Minibinder design against a DUF3887 domain-containing protein

The target was a DUF3887 domain-containing protein from Victivallales.

Target sequence: MRSNRWTLPVAALVLGAMLPGCATTEEKPAPAPLARMSAGERDEGARKVAEDYMANFAAAFRDRDIEKFKRVISRERQKQLTPEKFQEILDASQREQGELIDMELIGVLDQIIYQSYLWKLTYEKKDSEGKPIRRDFLYFVSIGKVGDNEYAIGGSGFRL

Starting binder sequence: MSELEKDLRKLLKQLEKKEAGKKDWKEILSKHRPDVNNREKITPTIEKLIQKILREGVEQHGGFQ

Folding the sequences together gives this model.
């Protein structure tokens, strides 16, 4: 009889720390709004760059367009890209994910040196019986400012 | 001058000489994670250095992606 298991009073402590007086007649003041950028302070130029990126991304796969794909990869990767490698990328995407059928911007993160645009990408493929299988993926595009009204991709990719 | 500013100035010089790339940028971001995640530490001078570094990345590498 020797083990005192610390079987997680932590969950109770967390809940206790989160409980304002729920019998509140007077609701606690709402927390100050998060210090979010106003619409006027969000950079419309950065958003357009992210939107153009996603349009080129989608068109590259939909139209099997290597030039649009080059626009969404680094110069180093462009130098190593051949039509044959691009075909392999397209085929792998088709096999593993299927067809991209929807893109939705679901959030913008202010990461100080980057603004990161979060996209929900919906893919569809058919199973062996012809039934559609749909999966959502998270894709990010990070935009950094490189001058007045000038922007660059700082990073991009699927996230789980 | 902060250590972040010193490292950014060094990286920018190395990039201008084509002696640095994506790996070096990511090392600075990792080394200085607390500072780059603190708006008070991103002074106008540091912001400008970062903009120049990102511009060099675009010109030399198509970005640091």
């Amino acid at each position: 009889m020797r083990s005192n298991r610390w079987t997680l009073p932590v969950a109770a402590l967390v809940l206790g720390a989160m409980l304002p007086g729920c019998a509140t007649t007077e609701e606690k003041p709402a927390p100050a709004p998060l210090a979010r950028m106003s619409a006027g302070e969000r950079d419309e130029g950065a958003r357009k760059v992210a939107e153009d990126y996603m349009a080129n991304f989608a068109a590259a796969f939909r139209d099997r367009d290597i030039e649009k794909f080059k626009r969404v990869i680094s110069r180093e990767r462009q130098k190593q890209l051949t039509p044959e490698k691009f075909q392999e990328i397209l085929d792998a995407s088709q096999r593993e994910q299927g067809e991209l059928i929807d893109m939705e911007l679901i959030g913008v993160l202010d990461q100080i040196i980057y603004q990161s645009y979060l996209w929900k990408l919906t893919y569809e493929k058919k199973d062996s019986e012809g039934k559609p299988i749909r999966r959502d993926f998270l894709y990010f595009v990070s935009i950094g400012k490189v001058g007045d009204n000038e922007y660059a991709i700082g990073g991009s990719g699927f996230r789980l | 001058m902060s250590e972040l500013e010193k490292d950014l100035r060094k990286l920018l010089k190395q990039l201008e000489k084509k002696e640095a790339g994506k790996k070096d940028w990511k090392e600075i971001l990792s080394k200085h994670r607390p500072d780059v995640n603190n708006r008070e530490k991103i002074t106008p001078t540091i912001e400008k250095l970062i903009q120049k570094i990102l511009r060099e990345g675009v010109e030399q590498h198509g970005g640091f992606q």

All structures and binding effects described here were inferred by computation, not observed in experiments.

The first candidate changed Leu29 to Lys in the binder's second helix, where the leucine only grazed the target's Ile113. Predicted binding was much weaker than for the starting design. The variant could not be placed reliably on the target. A charge may have been unwelcome beside the nonpolar Ile113, or the leucine may have supported the binder's own fold.

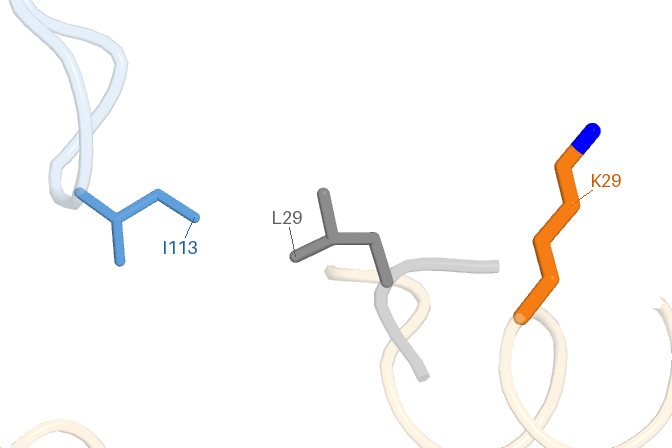
Leu29 to Lys near Ile113, with the old side chain in gray, the new one in orange and the target's residues in blue. In every panel, a dashed line is a polar contact in that particular model; the text counts only contacts that most of the models share.

In the binder's third helix, Arg55 was changed to Pro. The arginine had rested against the target's Val146, hydrogen-bonded to its backbone and formed a salt bridge with Glu150. This candidate came out behind in the prediction, with no dependable pose. Proline can make neither polar interaction and tends to break helices, so either effect could have been responsible.

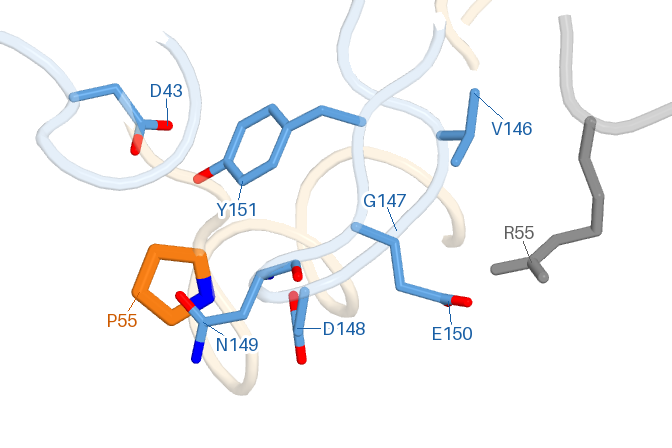
Arg55 to Pro, with target residues including Val146 and Glu150.

The neighboring swap, Leu54 to Phe, replaced a side chain that lay against the target's Gly144. Predicted affinity was higher, and this candidate became the current lead. Phe54 reached Tyr114 and Val146 as well as Gly144, while the binder's Gln65 gained contact with Ile153. Glycine leaves an open space on the surface of a strand, and the broad ring probably covered it better than leucine had.

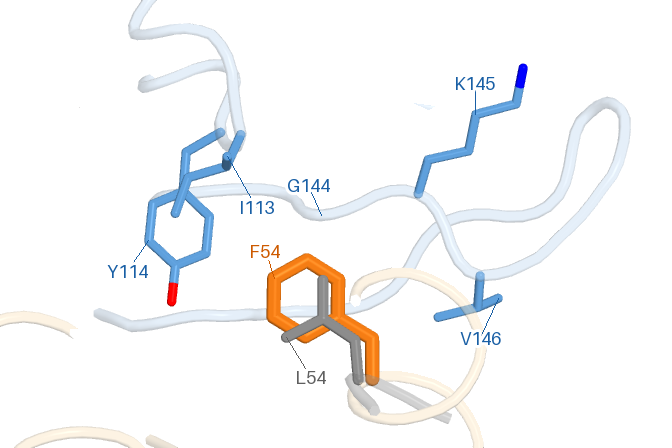
Leu54 to Phe, with the target's Tyr114, Gly144 and Val146.

With Phe54 in place, Gln65 to Leu altered the binder's C-terminal residue, which sat against the target's Ile153. The swap was predicted to impair binding. In a shifted pose, Leu65 met the target's Tyr114, Phe54 reached Ile113, and Phe64 formed a backbone hydrogen bond with Gly154, but the binder's Trp25 lost its hydrogen bond to Tyr114. These mixed changes gave no clear cause, though a polar side chain may have suited the chain end better.

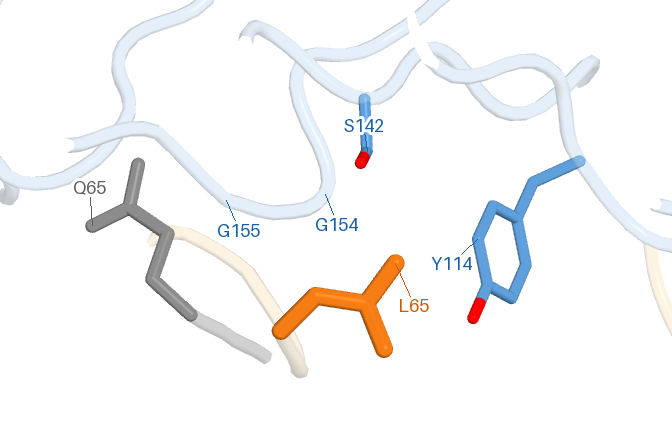
Gln65 to Leu, with the target's Tyr114, Ser142, Gly154 and Gly155.

Phe54 to Lys exchanged the ring that covered the target's Tyr114, Gly144 and Val146 for a flexible, charged chain. The candidate fell far behind the current lead in the prediction. The binder shifted, and Lys54 kept contact with Tyr114 and Gly144 and hydrogen-bonded to the backbone of Ile113, but missed Val146. That bond was probably poor compensation for losing the ring and putting a charge on a largely nonpolar patch.

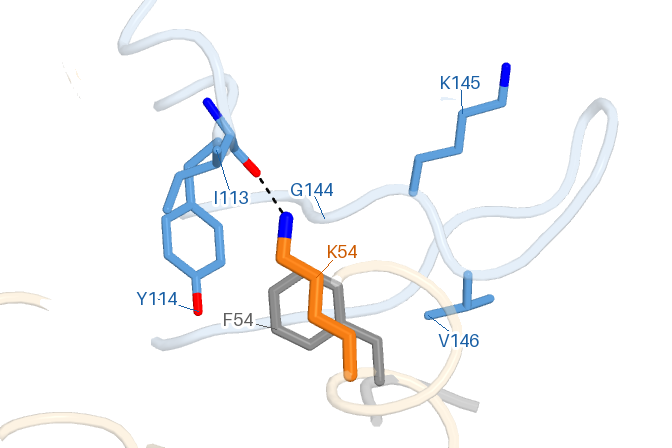
Phe54 to Lys, with the target's Ile113, Tyr114, Gly144 and Val146.

Arg39 to Tyr came next, in a binder loop where the arginine formed a salt bridge with the target's Asp110 and leaned on Ile112. Predicted affinity was lower. The pose moved, with Tyr39 touching the target's Arg36 and Ile112 and hydrogen-bonding to Asp110. A neutral hydroxyl seemed to be only a partial substitute for a positive charge opposite the aspartate.

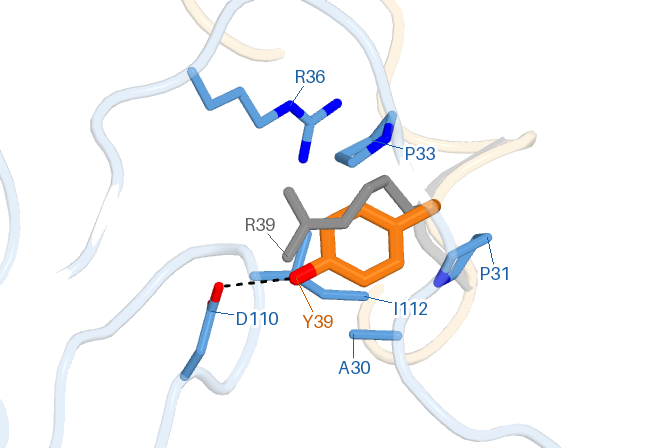
Arg39 to Tyr, with target residues including Arg36, Asp110 and Ile112.

His61 to Phe altered a third-helix residue whose backbone was hydrogen-bonded to that of the target's Arg75. The prediction put this candidate behind the current lead. The binder adopted a different pose, in which Phe61 had no consistent contact with the target. Phenylalanine could in principle make the same backbone bond, so the effect was probably indirect, through the binder's shape or placement.

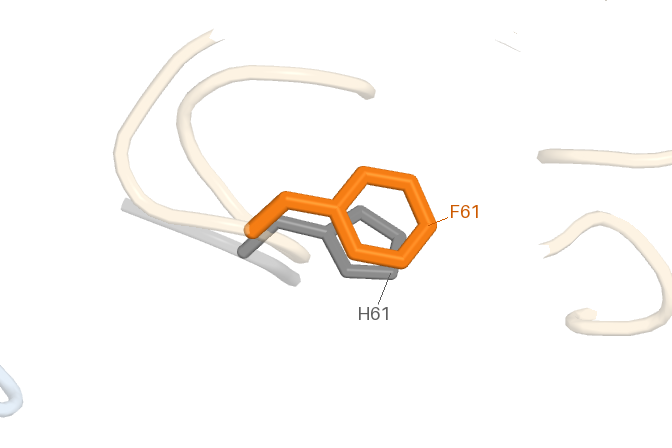
His61 to Phe, with no target residue near enough to be drawn.

Phe54 to Tyr added a hydroxyl to the ring lying on the target's Tyr114, Gly144 and Val146. Predicted binding was weaker. Tyr54 stayed on Tyr114 and Gly144 but left Val146, and as the pose shifted, the binder's Trp25 lost its hydrogen bond to Tyr114. In this arrangement the hydroxyl may have been hard to accommodate without moving the binder.

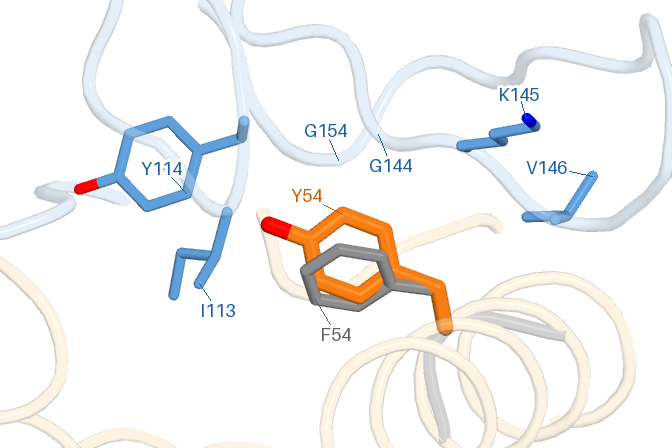
Phe54 to Tyr, with target residues including Tyr114, Gly144 and Val146.

Arg39 to Met put an uncharged chain in place of the arginine that paired with the target's Asp110 and touched Ile112. This was predicted to impair binding severely. Met39 retained only the Ile112 contact, the pose shifted, and the bond from the binder's Trp25 to Tyr114 was lost. Together with the tyrosine result, this suggested that Asp110 was best served by a positive charge, less well by a neutral hydrogen bond donor, and poorly by a nonpolar group.

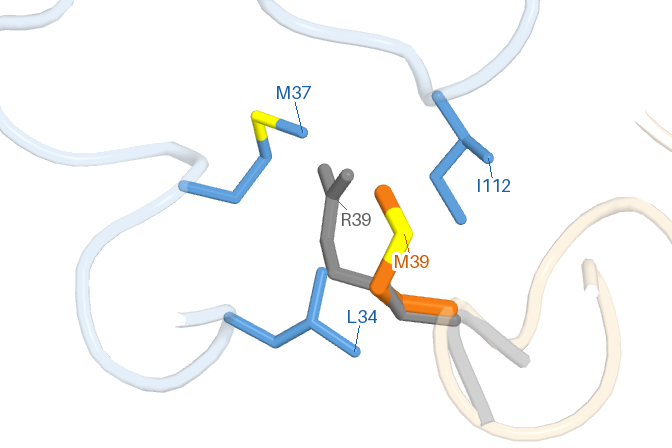
Arg39 to Met, with the target's Leu34, Met37 and Ile112.

In the same binder loop, Asn38 to Glu changed a residue that just brushed the target's Ile112. Predicted affinity dropped sharply, and no trustworthy pose emerged. So light a contact did not explain the loss. The new negative charge might have been repelled by the target's Asp110, or the asparagine might have helped shape the loop.

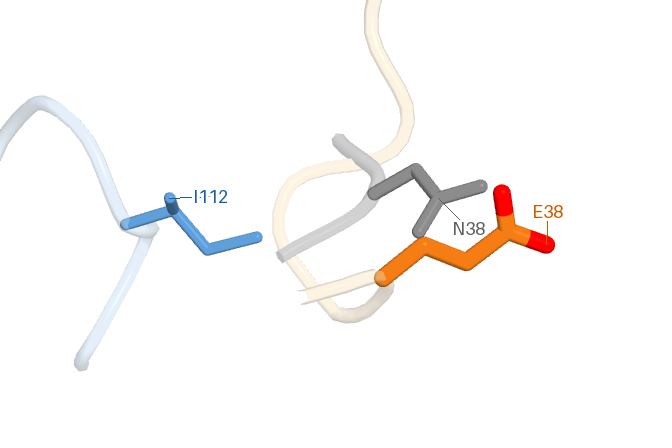
Asn38 to Glu, with the target's Ile112.

Back on the third helix, Gln51 to Tyr enlarged a side chain that rested on the target's Lys145 and Val146. This candidate came out far behind in the prediction. Its position on the target was uncertain, so no new contacts could be assigned. The rigid ring may have been too bulky for the space between the helix and the target's strand.

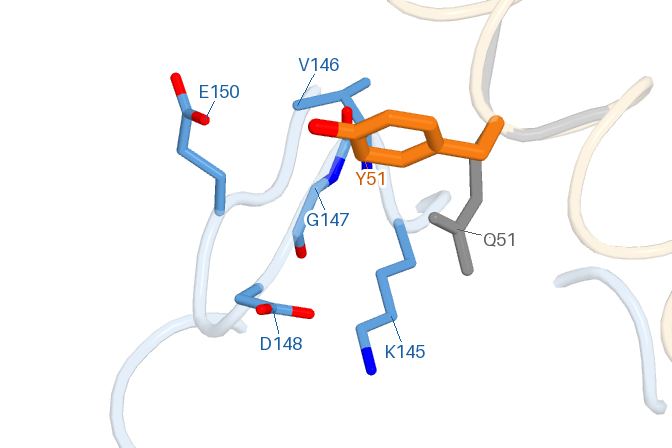
Gln51 to Tyr, with target residues including Lys145 and Val146.

Gly57 to Leu added a side chain at a third-helix position that had no regular contact with the target. Predicted binding was much stronger, and this candidate, carrying Phe54 and Leu57, became the current lead. Leu57 made no lasting target contact either, but the pose shifted. The binder's Phe54 gained the target's Ile113, Val58 gained Ala152, and Phe64 gained Tyr114. Meanwhile Trp25 lost its hydrogen bond to Tyr114, Ile42 left Ile112, and Phe54 left Val146. Leucine favors a helix far more than glycine does, so it may have steadied the third helix or improved the binder's internal packing. The Trp25 bond was evidently dispensable in this pose.

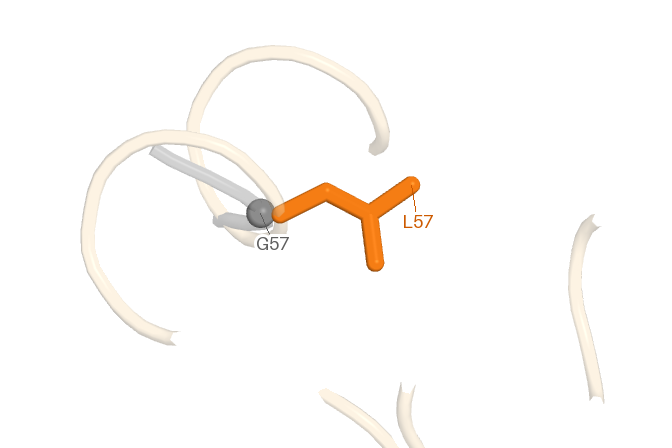
Gly57 to Leu, with no target residue within drawing range.

On this new lead, Gln51 to Asn shortened the side chain lying against the target's Lys145 and Val146. Predicted affinity was essentially unchanged, and the swap was not kept. Asn51 touched the same residues, which suggested that glutamine's full length was not needed.

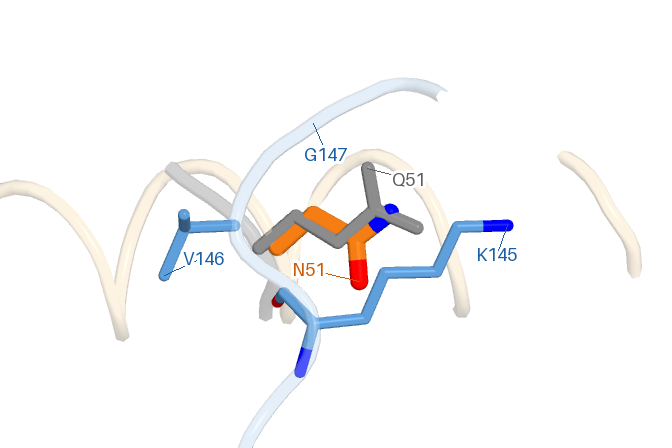
Gln51 to Asn, with the target's Lys145, Val146 and Gly147.

Gln51 to Val placed a small, branched, nonpolar group at the same contact with the target's Lys145 and Val146. The candidate came out about level in the prediction, so Gln51 stayed. Val51 preserved both contacts, and the binder's Phe64 picked up the target's Ile143. Size seemed to matter more than polarity here, although tyrosine had been tried only before Leu57 was introduced.

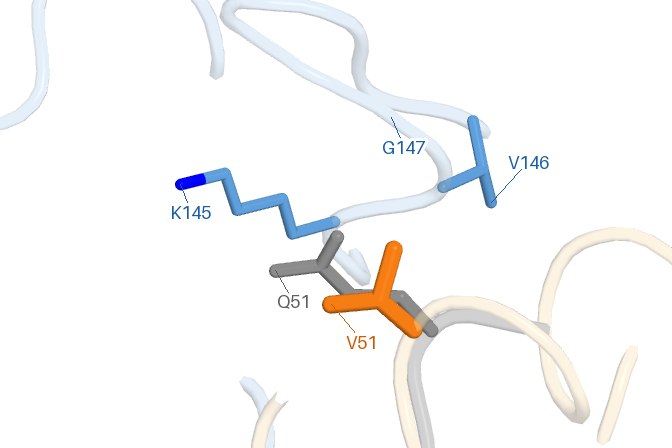
Gln51 to Val, with the target's Lys145, Val146 and Gly147.

Phe54 to Tyr was then tried with Leu57 present and the phenylalanine lying on the target's Ile113, Tyr114 and Gly144. Predicted binding was about the same, and Phe54 was retained. Tyr54 touched Ile113 and Gly144 and hydrogen-bonded to the Ile113 backbone, but lost Tyr114. The new bond may have offset that loss, which could explain why a swap that had been unfavorable in the earlier pose was tolerated in this one.

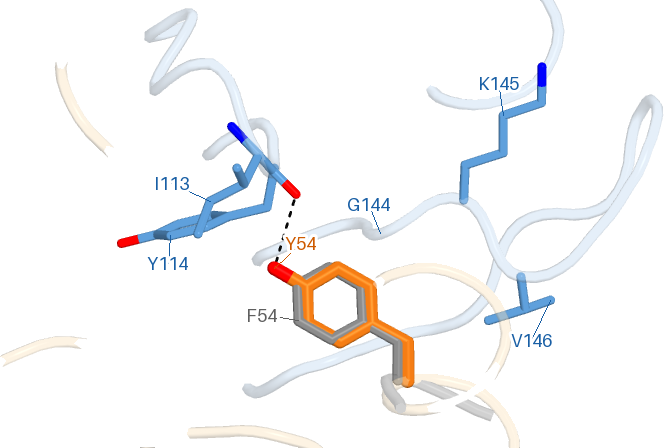
Phe54 to Tyr alongside Leu57, with target residues including Ile113, Tyr114 and Gly144.

Lys48 to Ile replaced a third-helix residue that made only glancing contact with the target's Asp148. The swap made no appreciable difference to predicted affinity and was not carried forward. Ile48 had no persistent target contact, so the lysine had probably contributed little despite the opposite charge nearby.

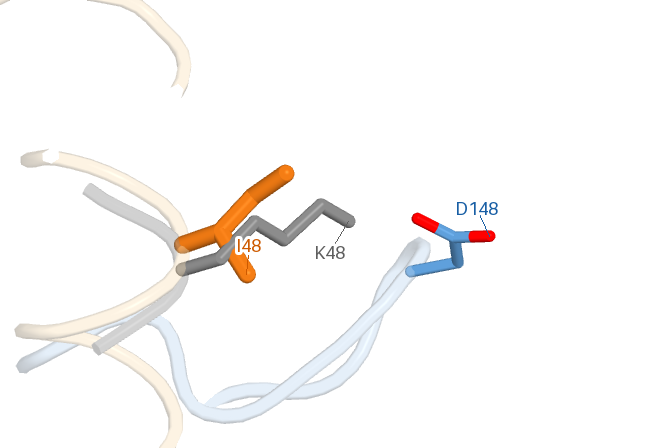
Lys48 to Ile, with the target's Asp148.

The best design overall carried two swaps, Leu54 to Phe and Gly57 to Leu. Its predicted binding was much stronger than that of the starting design, and its interface was modelled with confidence.

Final binder sequence: MSELEKDLRKLLKQLEKKEAGKKDWKEILSKHRPDVNNREKITPTIEKLIQKIFRELVEQHGGFQ

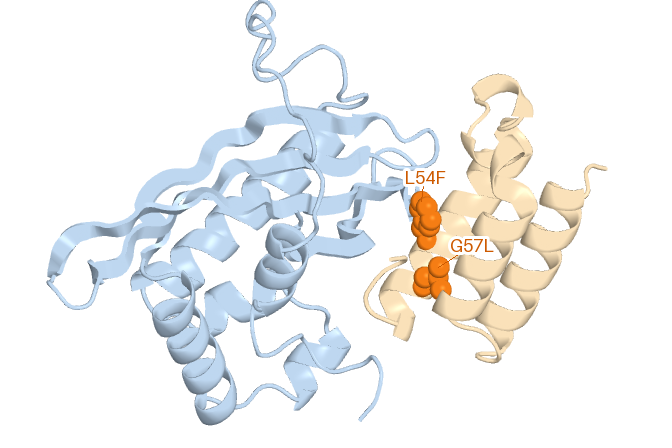
The final complex, with the target in pale blue, the binder in pale orange and the side chains that differ from the start as orange spheres.

Taken together, the predictions favored a binder that covered the target's patch of Ile113, Tyr114 and Gly144 with an aromatic ring at position 54. Phenylalanine served best, with tyrosine matching it only alongside Leu57, whose large benefit appeared to be indirect. The binder's Trp25, Ile42 and Ile50 also gathered on the target's Ile113, and Val58 lay on Ala152, though none of these was varied. Around this nonpolar center, the predictions favored arginine at binder position 39, facing the target's Asp110, and at position 55, facing Val146 and Glu150, although only proline was compared at the latter.

At the binder's C-terminus, Phe64 and Gln65 lay along the target's Tyr114, Ser142 and Gly154, and both made backbone hydrogen bonds to Gly154. The glutamine also hydrogen-bonded to Tyr114 and Ser142, consistent with a preference for a polar side chain there. Binder position 51 accepted small or medium side chains, polar or not, and position 48 tolerated the loss of its charge. The predictions disfavored lysine at binder positions 29 and 54, glutamate at 38, uncharged replacements at 39, a bulky ring at 51, proline at 55, phenylalanine at 61 and leucine at 65.